# Substitutions in a minibinder against linear gramicidin synthase subunit D

The target is linear gramicidin synthase subunit D from Streptomyces, possibly a single domain of it.

Target sequence: MESEMLALVARIWRDVLAVETIEPTDDFFELGGHSLLGSQVLARLGKETGARLSLRLFAECPTLESFAHAVDAEVRAGRR

Starting binder, the first template: MDFNVDKSLPREEQILFVLRLMAAISEGFLPKLGYMISEAEKIKSKKEKREAIEEIYYFIKLYAGDVKRGLDVLKKLLQ

All structures and outcomes described here are computed predictions, unverified by measurement.

1. Q: Binder Tyr58 rests on target Leu55, Arg56 and Ala59, while binder Asp66 touches target His34 and hydrogen-bonds to target Ser35. What is the predicted binding consequence of Y58N+D66H? A: A large decline. The mutant has no reliable placement on the target, perhaps because it gives up both a broad aromatic surface and a hydrogen-bonding carboxylate.

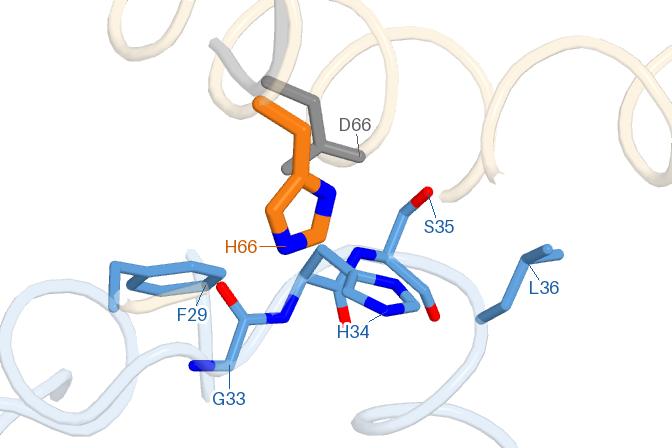
D66H is overlaid on the template's pose, with the old side chain gray, the new one orange, and target residues including His34 and Ser35 blue. Here and below, any dashes link polar atoms that lie close in one sampled model; the description keeps to bonds found in a majority of the models.

2. Q: Binder Tyr58 and Leu62, a turn apart on helix 2, both contact target Leu55 and Ala59. Is Y58F+L62M predicted to lose affinity? A: Yes, a great deal. Binder Phe58 keeps only target Arg56, and binder Met62 meets target Phe29, Ser35, Leu55 and Phe58. Neither reaches target Ala59, which may outweigh a new salt bridge from binder Glu51 to target Arg52.

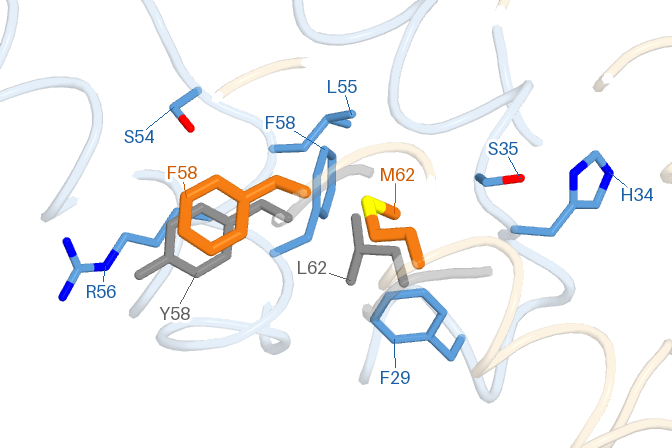
Y58F+L62M is shown with target Phe29, Ser35, Leu55, Arg56 and Phe58.

3. Q: Binder Phe59 lies against target Leu36 and Leu55, and binder Asp66 hydrogen-bonds to both the side chain and backbone of target Ser35. Is F59H+D66N expected to improve, impair or maintain binding? A: It likely impairs binding. Binder His59 trades the leucines for a hydrogen bond to target Ser35, and binder Asn66 bonds instead to the backbone of target Gly33. These bonds probably fail to repay what is lost.

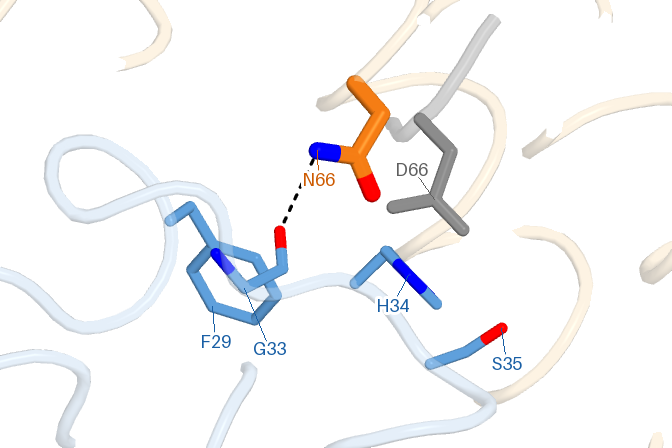
D66N is shown with target Phe29, Gly33, His34 and Ser35.

4. Q: Binder Glu51 grazes target Arg52, and binder Leu62 sits against target Ser35, Leu55 and Ala59. How does modelled binding respond to E51M+L62Y? A: It declines sharply. No dependable complex emerges, possibly because tyrosine is too bulky for the leucine's place.

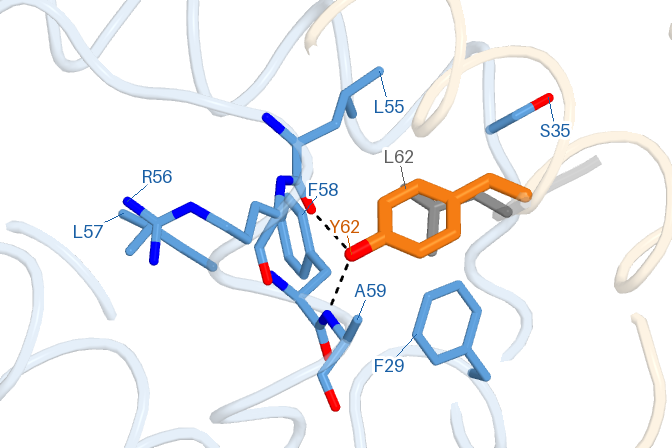
L62Y is shown with target Phe29, Ser35, Leu55, Phe58 and Ala59.

5. Q: Binder Glu55 hydrogen-bonds to target Ser54 and the backbone of target Leu55, a residue that binder Leu62 also touches. Does E55L+L62Y lose predicted affinity? A: Yes, heavily. The bound arrangement is uncertain. A leucine side chain cannot make the glutamate's hydrogen bonds, and the tyrosine may again crowd the interface.

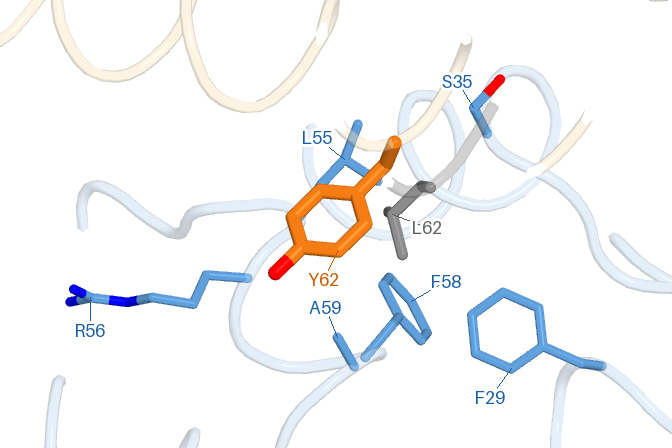
L62Y appears beside target Ser35, Leu55, Arg56 and Ala59.

6. Q: Binder Tyr58 covers target Leu55, Arg56 and Ala59, and binder Asp66 engages target His34 and Ser35. Is Y58G+D66L estimated to improve, impair or maintain binding? A: It likely impairs binding severely. No convincing pose is found. Glycine removes the ring and may loosen the helix, while leucine offers target Ser35 no polar partner.

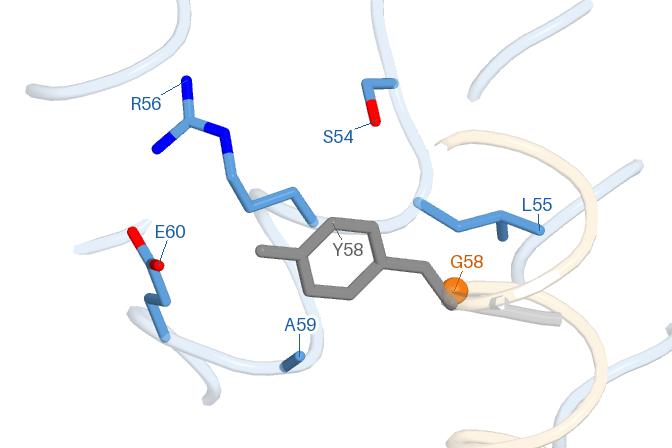
Y58G is overlaid on the template's pose near target Leu55, Arg56 and Ala59.

7. Q: Binder Lys32, on helix 1, brushes target Leu36 and Ser39, while binder Phe59 contacts target Leu36 and Leu55. What is the predicted binding consequence of K32G+F59Y? A: Decline. Binder Gly32 has no lasting contact, and binder Tyr59 keeps only target Leu55, although binder Ile25 picks up target Leu36. The added hydroxyl may suit this nonpolar patch poorly.

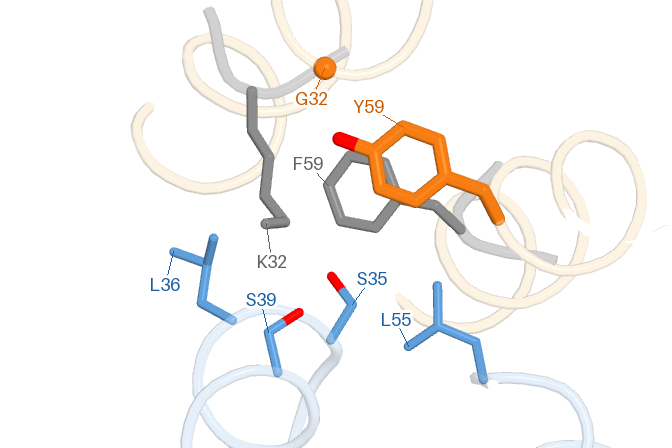
K32G+F59Y is shown with target Ser35, Leu36, Ser39 and Leu55.

8. Q: Binder Tyr58 leans on the target helix carrying Arg56, and binder Asp66 bonds to target Ser35. Is Y58E+D66T expected to lose affinity? A: Yes, by a wide margin. The mutant cannot be placed reliably. Any attraction between the glutamate and target Arg56 seems insufficient to offset losing the ring and the aspartate.

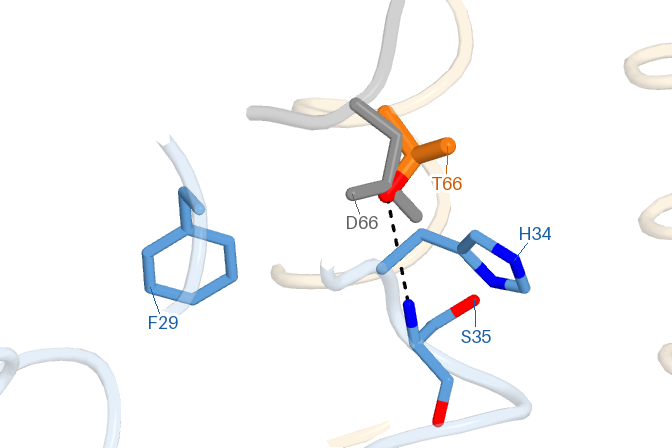
D66T is shown with target Phe29, His34 and Ser35.

9. Q: Binder Asp2, in the N-terminal loop, skims target Glu30, and binder Glu55 hydrogen-bonds to target Ser54 and Leu55. Is D2N+E55S predicted to improve, impair or maintain binding? A: It likely impairs binding. Both new residues touch the target only faintly. Serine is probably too short to make the glutamate's hydrogen bonds.

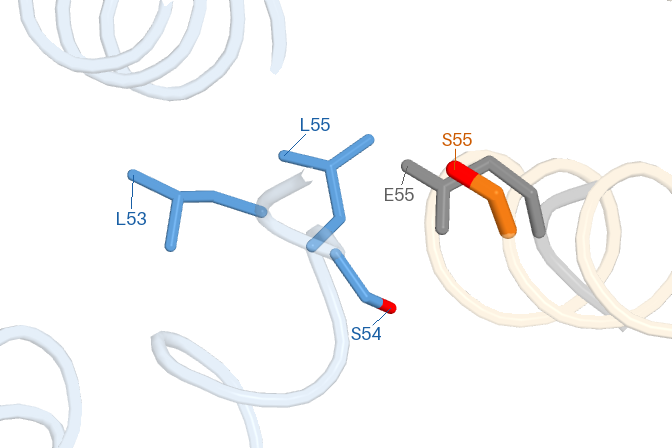
E55S is shown with target Leu53, Ser54 and Leu55.

10. Q: Binder Asp2 lightly touches target Glu30, and binder Ala64, on helix 2, has no regular target partner. What is the predicted binding consequence of D2E+A64I? A: Improvement. Binder Met1 gives up its packing, but it and binder Glu2 form backbone-to-backbone hydrogen bonds with target Glu30, and binder Glu51 gains a salt bridge to target Arg52. Binder Ile64 stays off the interface. A better-seated loop or firmer internal packing could be responsible. This mutant becomes the template.

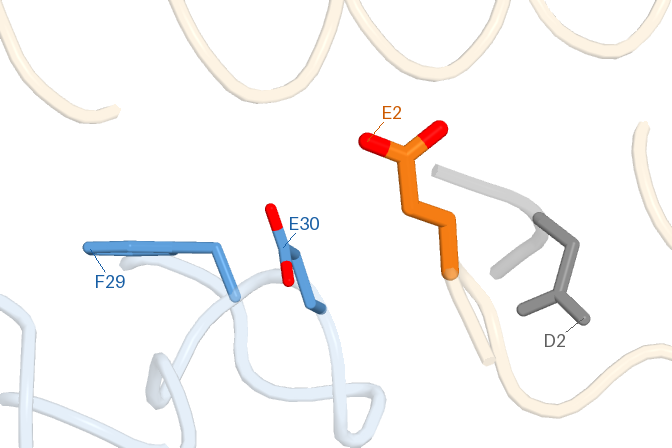
D2E is shown with target Phe29 and Glu30.

11. Q: Binder Leu16, on helix 1, makes no lasting target contact, and binder Tyr63 grazes target Ser35. Does L16F+Y63N lose modelled affinity? A: Yes, a great deal. Both positions stay peripheral, though binder Leu62 loses target Ser35. The contacts hardly explain so large a drop, which may reflect disturbed packing within the binder.

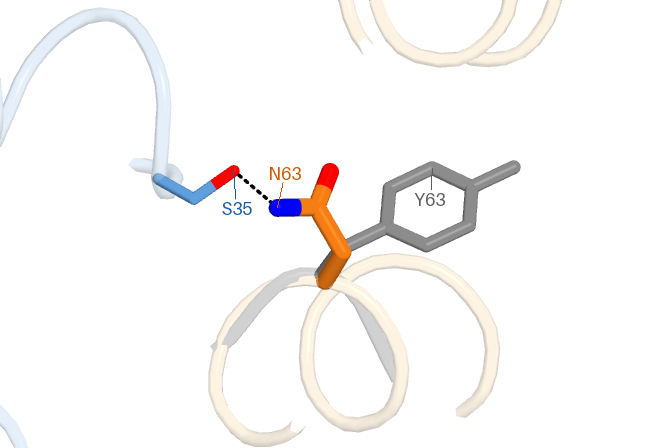
Y63N is shown with target Ser35.

12. Q: Binder Glu55 bonds to target Ser54 and Leu55, and binder Leu62 nestles against target Leu55 and Ala59. Is E55K+L62E expected to improve, impair or maintain binding? A: It likely impairs binding greatly. No trustworthy pose results. Lysine cannot accept the glutamate's hydrogen bonds, and burying a charge in the leucine's place is probably costly.

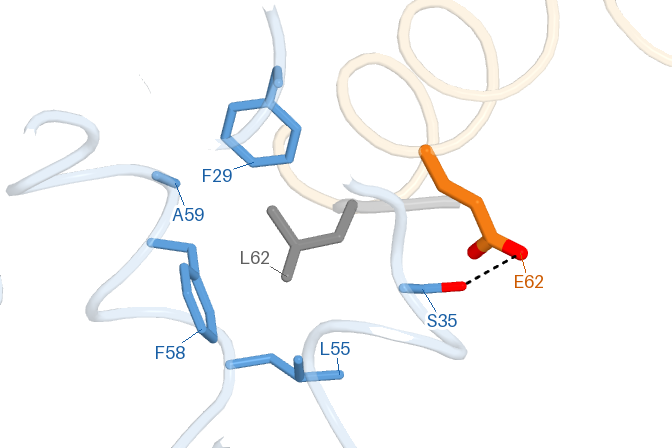
L62E is shown with target Phe29, Ser35, Leu55, Phe58 and Ala59.

13. Q: Binder Ile25, on helix 1, meets target His34, and binder Arg69, on helix 2, lies against target Phe29. What is the computed binding consequence of I25T+R69W? A: A steep decline. The mutant's position is uncertain. Threonine offers less nonpolar surface, and rigid tryptophan may not fit where flexible arginine does.

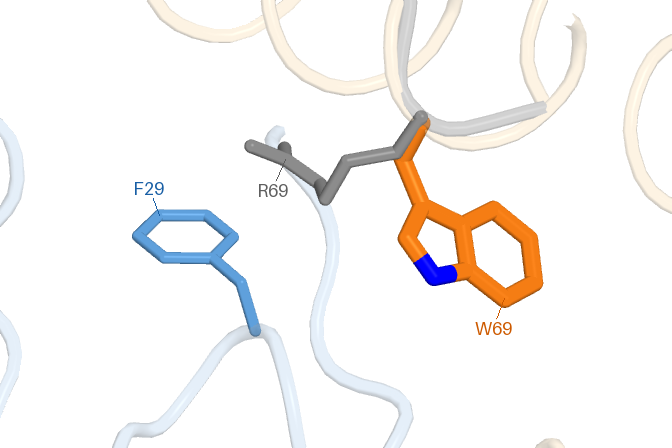
R69W is overlaid on the template's pose beside target Phe29.

14. Q: On helix 1, binder Leu21 has no persistent target contact, and binder Ala24 just reaches target Leu36. Is L21K+A24S predicted to lose affinity? A: No, predicted affinity rises. Neither new residue touches the target consistently, so contacts do not explain the gain. This mutant becomes the template, retaining D2E+A64I.

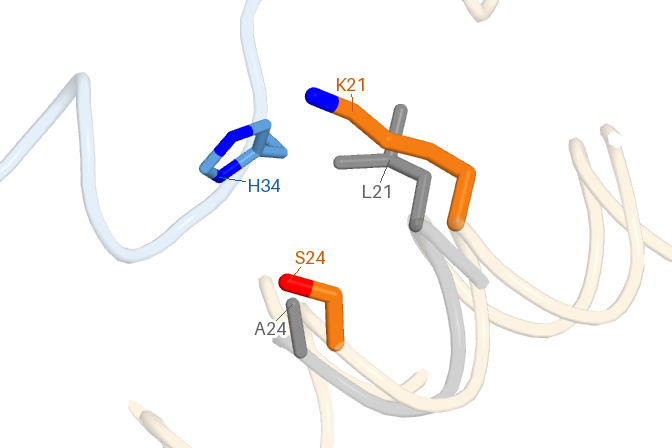
L21K+A24S is shown with target His34.

15. Q: Binder Tyr58 contacts target Leu55, Arg56 and Ala59, and binder Phe59 contacts target Ser35, Leu36 and Leu55. Is Y58Q+F59Y estimated to improve, impair or maintain binding? A: It likely impairs binding. Binder Gln58 retains only target Arg56, binder Tyr59 misses target Leu36, and binder Leu62 loses target Ala59. Thinner hydrophobic coverage is a plausible cause.

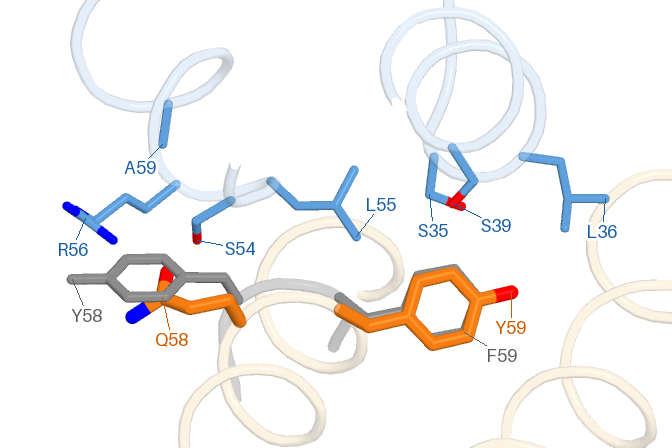
Y58Q+F59Y is shown with target Ser35, Leu36, Leu55, Arg56 and Ala59.

16. Q: Binder Glu2 now rests against target Glu30, and binder Asp66 hydrogen-bonds to target Ser35. Does E2S+D66E lose predicted affinity? A: Yes, severely. Binder Ser2 only brushes target Phe29 and Glu30, while binder Glu66 keeps target His34 but loses target Ser35. Since glutamate preserves the charge, side-chain length appears to matter there.

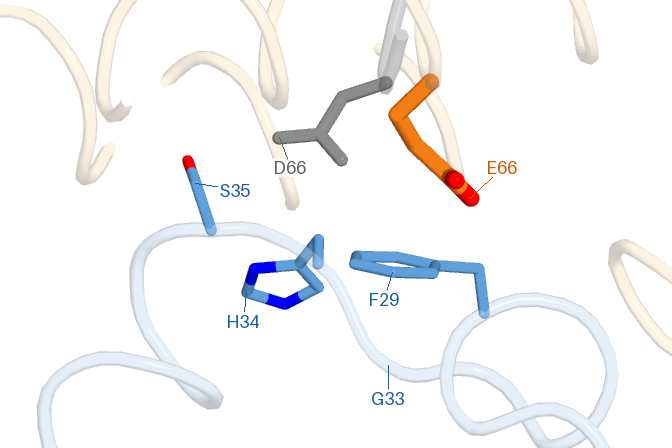
D66E is shown with target Phe29, Gly33, His34 and Ser35.

17. Q: Binder Phe3 skims target Gly32, and binder Arg69 leans on target Phe29. What is the predicted binding consequence of F3L+R69A? A: A large decline. Neither new residue holds a target contact, and binder Leu62 exchanges target Phe58 for target Phe29. Alanine is probably too short to replace the arginine's packing, though either substitution could contribute.

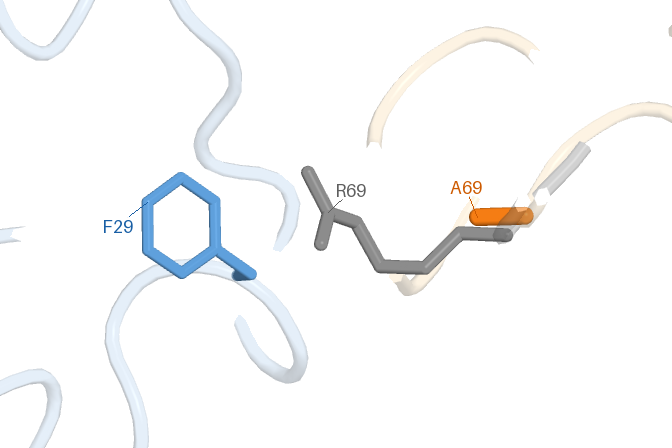
R69A is shown with target Phe29.

The best design is mutant 14, which carries D2E+L21K+A24S+A64I and is predicted to bind far better than the start.

Final sequence: MEFNVDKSLPREEQILFVLRKMASISEGFLPKLGYMISEAEKIKSKKEKREAIEEIYYFIKLYIGDVKRGLDVLKKLLQ

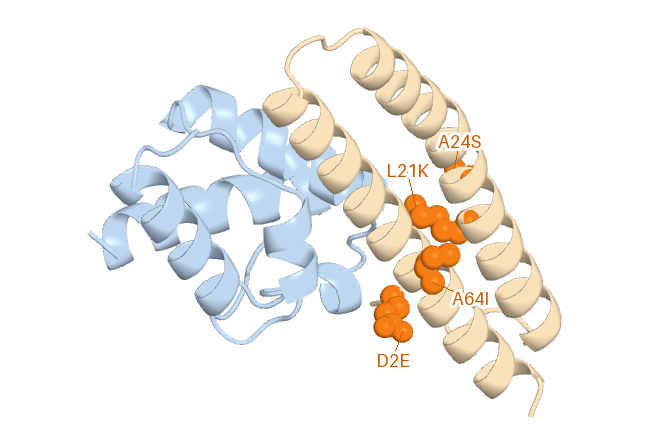
The final complex is shown with the target pale blue, the binder pale orange, and the side chains changed by D2E+L21K+A24S+A64I as orange spheres.

The predictions favor keeping the binding face of helix 2 intact, although paired substitutions make each position's preference an inference. At its center, they favor aromatic binder Tyr58 on target Leu55, Arg56 and Ala59, nonpolar binder Phe59 on target Leu36 and Leu55, and medium-sized, branched binder Leu62 on target Ser35, Leu55, Phe58 and Ala59. Flanking these are a long carboxylate, binder Glu55, for target Ser54 and the target Leu55 backbone, and a short one, binder Asp66, for target Ser35. At the edges, binder Glu2, Ile25, Glu51 and Arg69 meet target Glu30, His34, Arg52 and Phe29, respectively.

The predictions disfavor altering either aromatic ring, adding bulk or charge at binder position 62, or changing the length or charge of the two flanking acids. The predicted gains come from the N-terminal loop and positions with little target contact, although L16F+Y63N shows that peripheral substitutions can also be costly.